The binder covered a surface of the phosphatidylethanolamine-binding protein from Phasmatodea that consisted mostly of loops. Prolines, a histidine and two arginines lay there beside a tryptophan supplied by a strand, offering both nonpolar and charged partners.

Target sequence: MRVAACFLSLLCVCVAEESCSYQLPDDFKTACGLLNLKVTSASGHTLVDDSNCDQLFSKAEFSTKPEIKYTAANTGKQYSLVMVDPDAPNHKEGQYWLHWIIANIKGSDLKDGNISLGDQVIGYHPPGPPKGTGEHRYIFLLFEQHHTNIQLTKPETRPRFPLAKWISEQEGLFCHLVAGIQFRVQFEE

Starting minibinder, 66 residues: QQQNMSEEELEKILEQLIMEMLAEEQGLDMENEEDRKKLKKKAKKLMKEYGDDYKDYFADDIKARQ

Here is the predicted structure of the unmutated complex.
Amino acid sequence: MRVAACFLSLLCVCVAEESCSYQLPDDFKTACGLLNLKVTSASGHTLVDDSNCDQLFSKAEFSTKPEIKYTAANTGKQYSLVMVDPDAPNHKEGQYWLHWIIANIKGSDLKDGNISLGDQVIGYHPPGPPKGTGEHRYIFLLFEQHHTNIQLTKPETRPRFPLAKWISEQEGLFCHLVAGIQFRVQFEE
Amino acid sequence: QQQNMSEEELEKILEQLIMEMLAEEQGLDMENEEDRKKLKKKAKKLMKEYGDDYKDYFADDIKARQ
């Protein structure tokens, strides 16, 4: 009876769930082209946005976890955030230092720039580029989740993190890479 | 001026740095004996497989703790 009622209403259609599978491009180099992600300080000041993507910033600005704002977030969805550094010493192409993974960020919280209520899969580790290793990129990637309240595979550790492989292993969980941004930090005395 | 540090001293400093990182990540307390025991076991496991990577990343922190 309820199934028949669903077939009688176009607005009440409950179709078979579509599978989502996002693949990071093999030639991924920068998050600056992804757009629409803002990094803000604890005091609410925008630190990084599309106008200053990939610029050099003070290490001190990121010593504590920032907030992340995505005003285009769908309030009916949840999001996952990943923060990585491709420039850690002795890392090969495709390997990153893993700084942060948050899952299940409500779209409403993300519109307001409040990610603290999301599930901390891998806790925030602040930028700390070693002396003599040059500028390090710190890349944020924001994924739209297929479902609310998902469980991501927890990475074993931070060094040599195989980002593309890990993303592909979240089968059916990430529909879209919807936003991204990056900034740079170098060693400071 | 270069400083020579024994491998044993370097490993102890690196272990502490990794434990501190894990404690902050997991909301554990370095002053709690049970928490420290868990953190130390995890840190030793990470050092076995990723010790050189962590040594490189924490190089300046290691120097600061000499």

All structures were computer models, and every effect on binding was predicted from them rather than measured.

At the start, the binder's first helix set Met21 and Glu25 against the target's Arg158. Its second helix made most of the contacts, chiefly through the stretch from Tyr50 to Asp60. Each mutant was made from, and compared with, the best design so far, called the current lead.

The first mutation, Tyr50Thr, replaced a second-helix ring that rested on the target's Thr157, Pro159 and Arg160. For this mutant, predicted binding to the target was lower. It could not be placed reliably, so its contacts were unknown, but threonine was probably too short to cover this loop.

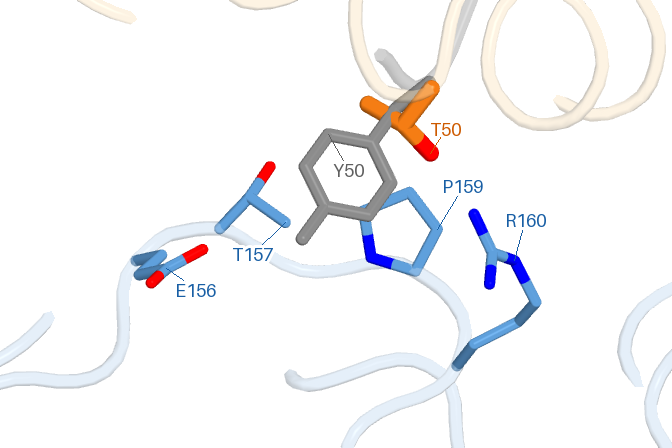
Tyr50Thr laid onto the earlier pose, with the old side chain gray, the new one orange, and target residues Glu156, Thr157, Pro159 and Arg160 blue. Here and below, any dashes link polar atoms that lie close in one sampled model; only those that persist from model to model count as bonds in the text.

Phe58Asp put a carboxylate where the binder's phenyl ring had leaned on the target's His125. This was likely a far poorer binder than the current lead. No dependable model of the complex emerged, though the loss of ring-to-ring packing was a plausible cause.

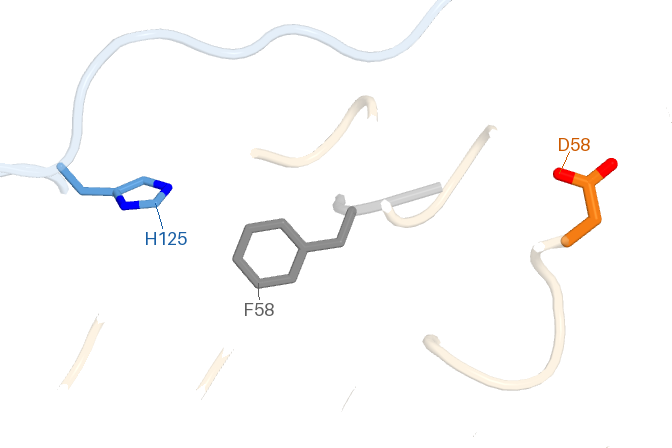
Phe58Asp superimposed on the earlier pose, beside the target's His125.

Tyr57Gln altered the neighbouring residue, which lay against the target's Trp97 and His125 and hydrogen-bonded to His99. This mutant was predicted to bind far more strongly and became the current lead. Gln57 kept only the Trp97 contact. Elsewhere, the binder's Glu25 gained a backbone hydrogen bond to the target's Lys154, and its Asp60 a salt bridge to Lys59. The binder's Asp56 left the target's Pro89 and Asn90 for Pro130, while its Met21 lost touch with His125. A slimmer, more flexible side chain may have let the whole binder settle differently.

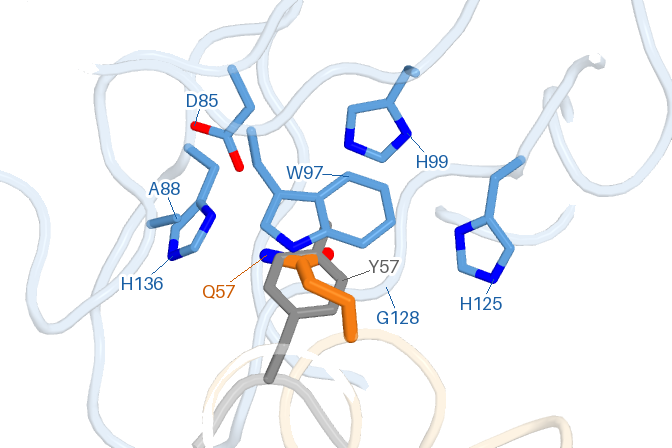
Tyr57Gln among target residues including Trp97, His99 and His125.

The next mutant combined Leu46Glu and Asp56Glu on the second helix. Leu46 had only grazed the target's Glu156 and Thr157, and Asp56 had rested on its Pro130. For the pair, computed binding was much lower. Glu46 packed against and hydrogen-bonded to Thr157, and Glu56 stayed on Pro130. The binder's Lys42 gained a salt bridge to Glu156, but its Asp61 lost a hydrogen bond to the target's His125. Placing an acid near Glu156 may have been costly, although neither mutation was tested alone.

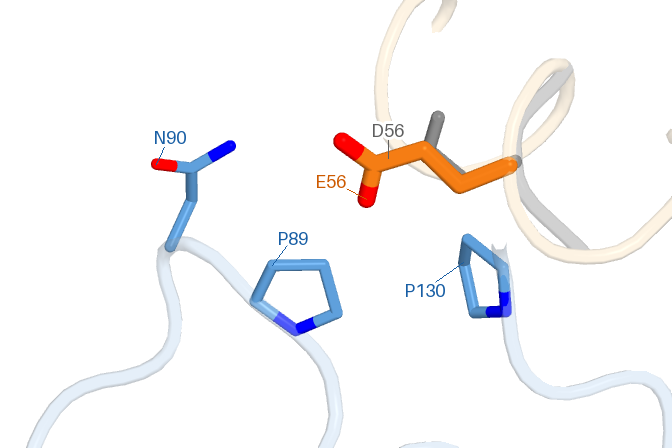
Asp56Glu with the target's Pro89, Asn90 and Pro130.

Phe58Leu exchanged the ring that met the target's His125 for a branched aliphatic group. The prediction was a much poorer binder than the current lead, and its placement on the target was uncertain. Since both leucine and aspartate fared badly, hydrophobicity alone seemed insufficient, and the size or flat face of phenylalanine probably mattered.

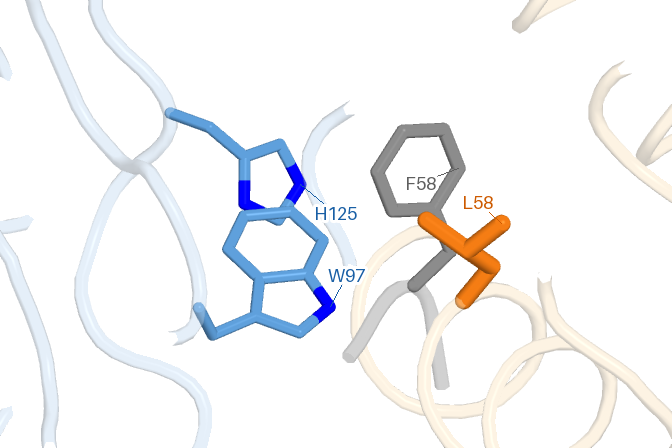
Phe58Leu laid onto the earlier pose, near the target's Trp97 and His125.

Gln57Met and Asp60Gln came together. Gln57 had touched the target's Trp97, and Asp60 had formed the salt bridge with its Lys59. This mutant was expected to bind more strongly, and both mutations were carried forward in the new lead. Met57 reached the target's Ala88 and Pro130 as well as Trp97, while Gln60 merely brushed Lys59, Phe187 and Glu188. The binder's Asp56 moved from Pro130 back to Pro89. Flexible, nonpolar methionine plausibly suited these hydrophobic neighbours, but its contribution could not be separated from that of Gln60.

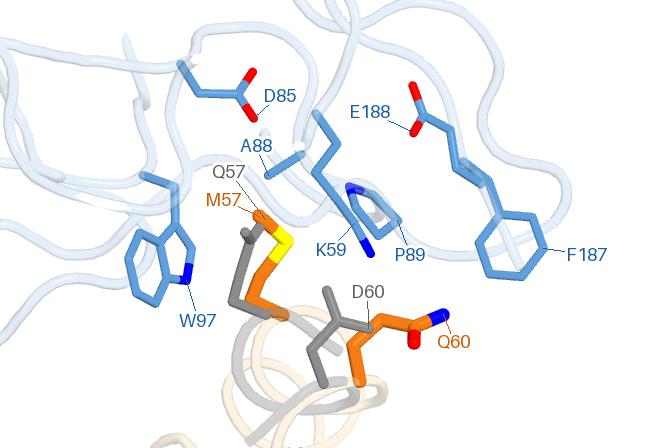
Gln57Met and Asp60Gln with target residues including Lys59, Ala88, Trp97, Phe187 and Glu188.

Asp53Trp replaced a second-helix acid that sat against the target's Pro159 and paired with Arg160. Predicted binding fell sharply. The mutant had no trustworthy bound arrangement to inspect, but tryptophan could not have kept the salt bridge, and its bulk may have crowded the site.

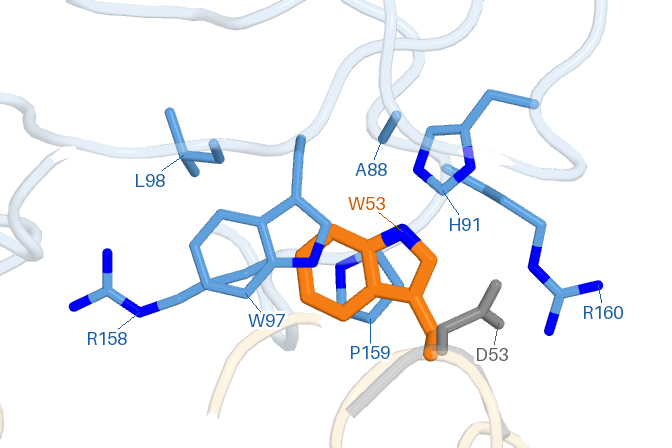
Asp53Trp overlaid on the earlier pose, among target residues including His91, Trp97, Pro159 and Arg160.

Leu46Ala with Tyr50His changed both the leucine at the edge of the target's Glu156 and Thr157 and the tyrosine covering Thr157, Pro159 and Arg160. This mutant was likely on par with the current lead, which was retained. Ala46 made no lasting contact, while His50 still lay on Thr157 and Pro159. Hydrogen bonds from the binder's Glu25, Tyr54 and Asp61 were lost, but its Glu25 now touched the target's Gly123, and its Gln60 bonded to Lys59 and packed against Phe187. Histidine's flat ring may have stood in for tyrosine as threonine could not, although the second mutation blurred the comparison.

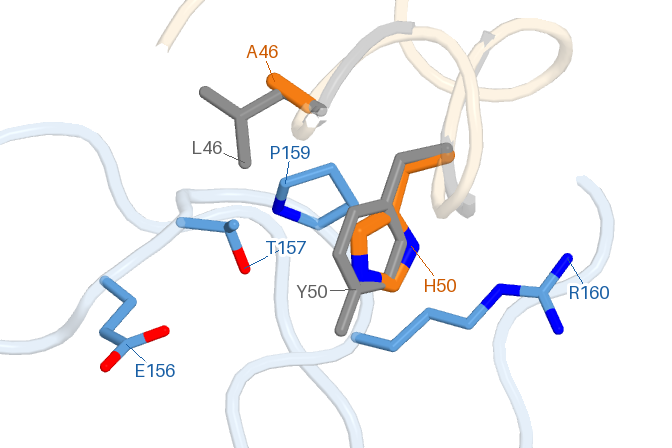
Tyr50His and Leu46Ala beside the target's Glu156, Thr157, Pro159 and Arg160.

On the first helix, Gln26Phe replaced a residue in only glancing contact with the target's Lys154. The mutant was predicted to bind about as strongly as the current lead and was not adopted. Phe26 did lie against the lysine, but such a contact, probably at the exposed rim, seemed to add little.

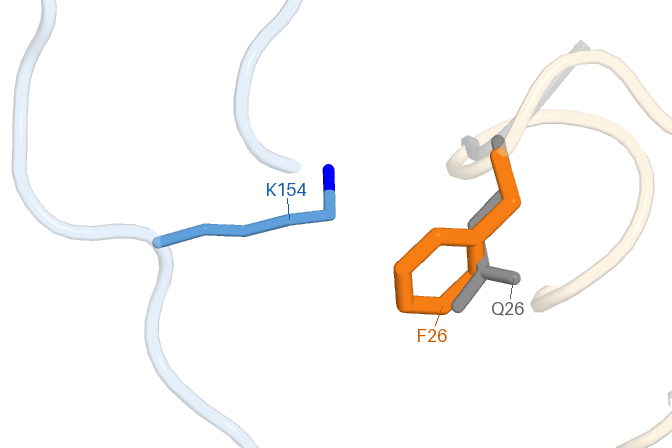
Gln26Phe next to the target's Lys154.

Tyr50Gln offered a flexible amide in place of the ring on the target's Thr157, Pro159 and Arg160. For this mutation, modelled binding was far lower. The complex was too uncertain for its contacts to be read, but the result fitted a preference for a ring over this loop.

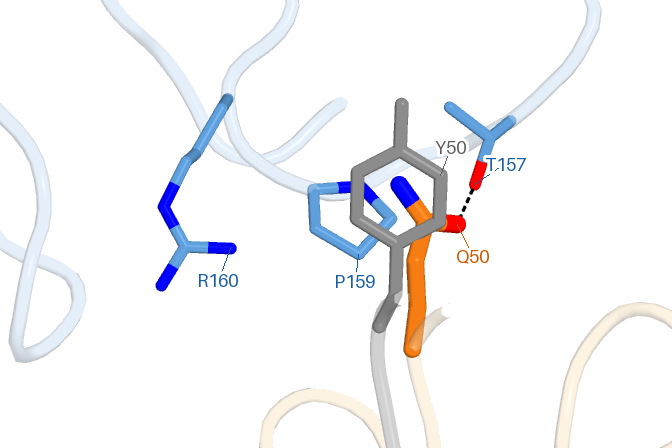
Tyr50Gln with the target's Thr157, Pro159 and Arg160.

Glu49Asp and Gln60Glu changed two lightly engaged binder residues, the first skimming the target's Arg160 and the second its Lys59, Phe187 and Glu188. Together they likely made a far poorer binder, for which no convincing placement was found. Contacts therefore did not explain the drop. Repulsion between Glu60 and Glu188 was one possibility, and aspartate's weaker tendency to form a helix was another.

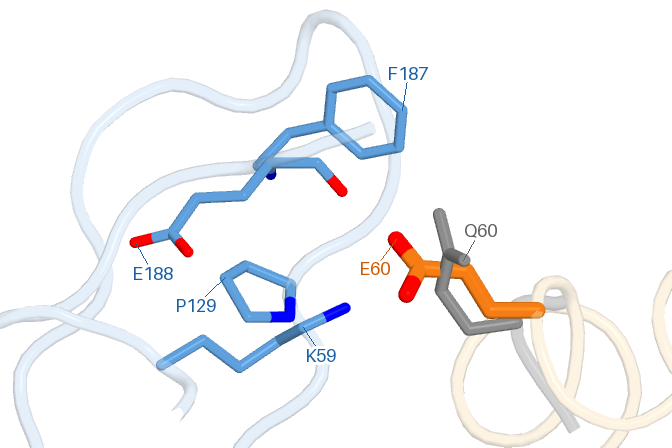
Gln60Glu laid onto the earlier pose, with the target's Lys59, Pro129, Phe187 and Glu188.

Asp53Ser put a small, neutral side chain where aspartate had touched the target's Pro159 and formed a salt bridge with Arg160. The mutant was computed to bind much more weakly than the current lead. Ser53 stayed on Pro159 and hydrogen-bonded to the target's Trp97, while the binder's Tyr54 and Gln60 gained hydrogen bonds to the Arg158 backbone and Lys59, respectively. The salt bridge, however, was gone. With both a large and a small replacement faring badly, the missing negative charge was the simplest shared explanation.

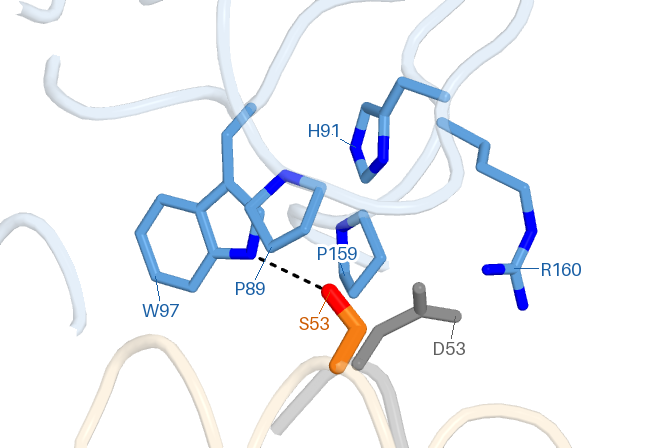
Asp53Ser among the target's Pro89, His91, Trp97, Pro159 and Arg160.

Glu25Asp shortened a first-helix acid that lay on the target's Ile122, made a backbone hydrogen bond to Lys154 and paired with Arg158. Predicted binding was higher, and this mutant became the current lead. Asp25 preserved all those interactions and added a hydrogen bond to the backbone of the target's Gly123. The shorter side chain apparently held its charge where it could serve both the arginine and the backbone, perhaps with less flexibility to lose on binding.

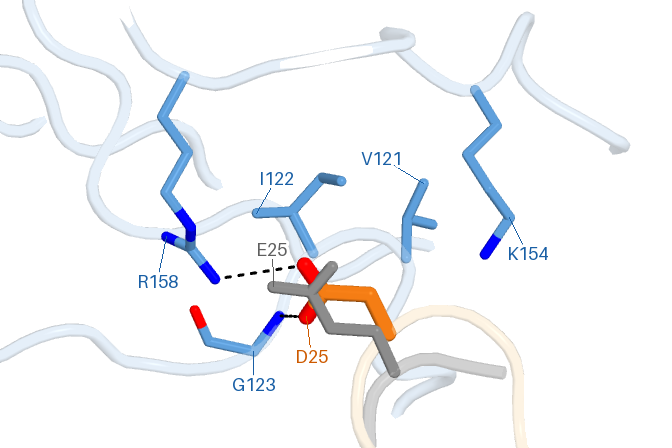
Glu25Asp with the target's Val121, Ile122, Gly123, Lys154 and Arg158.

Lys42Arg changed a second-helix residue that had no persistent contact with the target. The mutant was likely a match for the current lead, and lysine was kept. Arg42 formed a salt bridge with the target's Glu156 and hydrogen-bonded to its backbone. The cost of ordering a long side chain and stripping water from the charges may have cancelled the benefit.

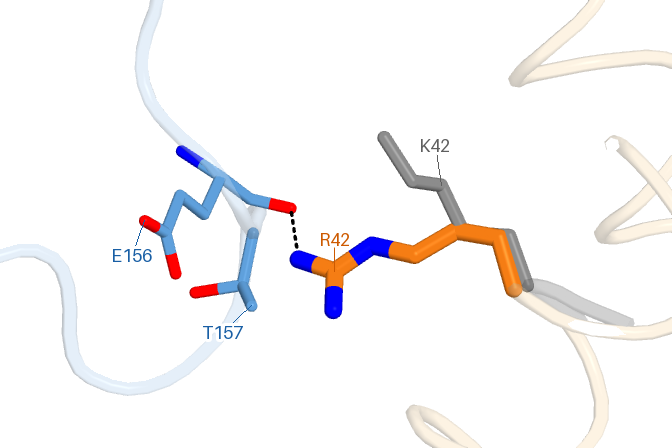
Lys42Arg near the target's Glu156 and Thr157.

Met21Gln was paired with Tyr50Leu. The methionine had rested on the target's Arg158, and the tyrosine on Thr157, Pro159 and Arg160. This mutant was expected to bind far more weakly. Gln21 stayed against Arg158 and hydrogen-bonded to the target's His125, but Leu50 reached only Pro159. The binder's Tyr54 lost its hold on Trp97 and Thr157, and its Gln60 lost a hydrogen bond to the Glu188 backbone. Poorer coverage of the loop agreed with the other results at position 50, though Gln21 may have shared the blame.

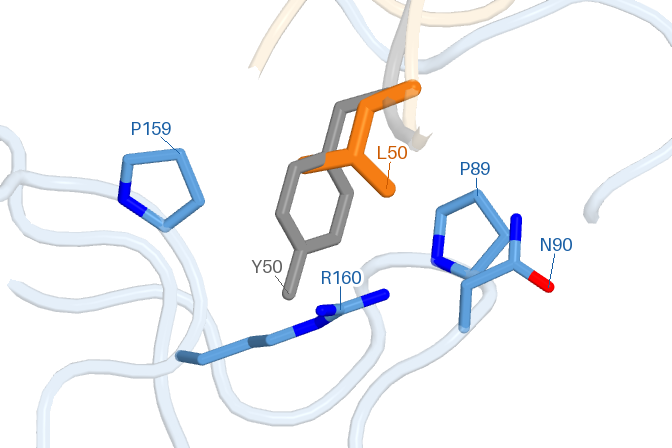
Tyr50Leu, with the old binder laid onto the new pose, near the target's Pro89, Asn90, Pro159 and Arg160.

Tyr50Gln was then made in the lead carrying Asp25, again removing the ring from the target's Thr157, Pro159 and Arg160. Predicted binding was much lower. Gln50 touched Thr157 and Pro159, hydrogen-bonding to the former and to the backbone of the latter, but missed Arg160. The binder's Tyr54 also gained a hydrogen bond to the Arg158 backbone. These polar contacts apparently could not replace the packing of a broad, rigid ring.

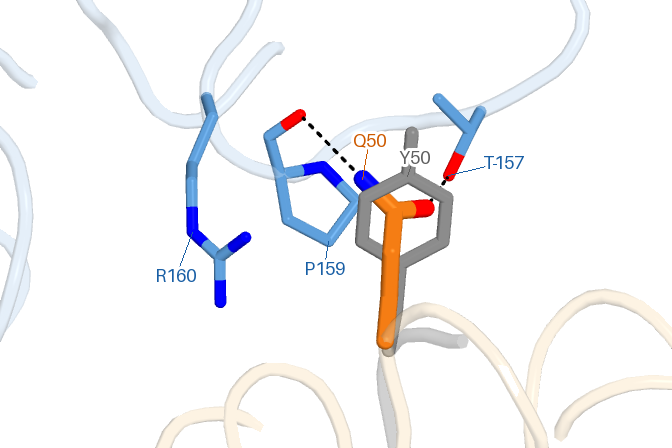
Tyr50Gln beside target residues Thr157, Pro159 and Arg160.

The best design overall carried Glu25Asp, Tyr57Met and Asp60Gln, with position 57 having passed through glutamine. It was predicted to bind far better than the starting design, and its interface was modelled with confidence.

Final sequence: QQQNMSEEELEKILEQLIMEMLAEDQGLDMENEEDRKKLKKKAKKLMKEYGDDYKDMFAQDIKARQ

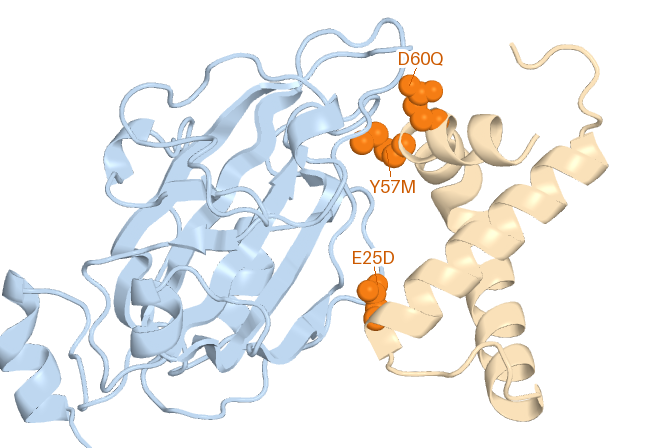
The whole final complex, with the target pale blue, the binder pale orange and the side chains that differ from the start as orange spheres.

Against this target, the predictions favored a second helix with an aromatic ring at position 50 over the target's Thr157 and Pro159, an aspartate at 53 paired with Arg160, and a phenylalanine at 58 against His125 and Trp97. The binder's Tyr54 bridged Trp97 and Pro159, although it was never varied. Position 57 did better with a slender, flexible side chain than with tyrosine, and best as methionine accompanied by a neutral glutamine at 60. On the first helix, the predictions favored a short acid at 25, reaching both the target's Arg158 and its Gly123 backbone. They disfavored removing the rings at 50 or 58, losing the charge at 53, and the paired acidic substitutions at 46 and 56 or at 49 and 60. Extra contacts from binder positions 26 and 42 brought no clear predicted gain, and new hydrogen bonds did not make up for losing a central ring or salt bridge.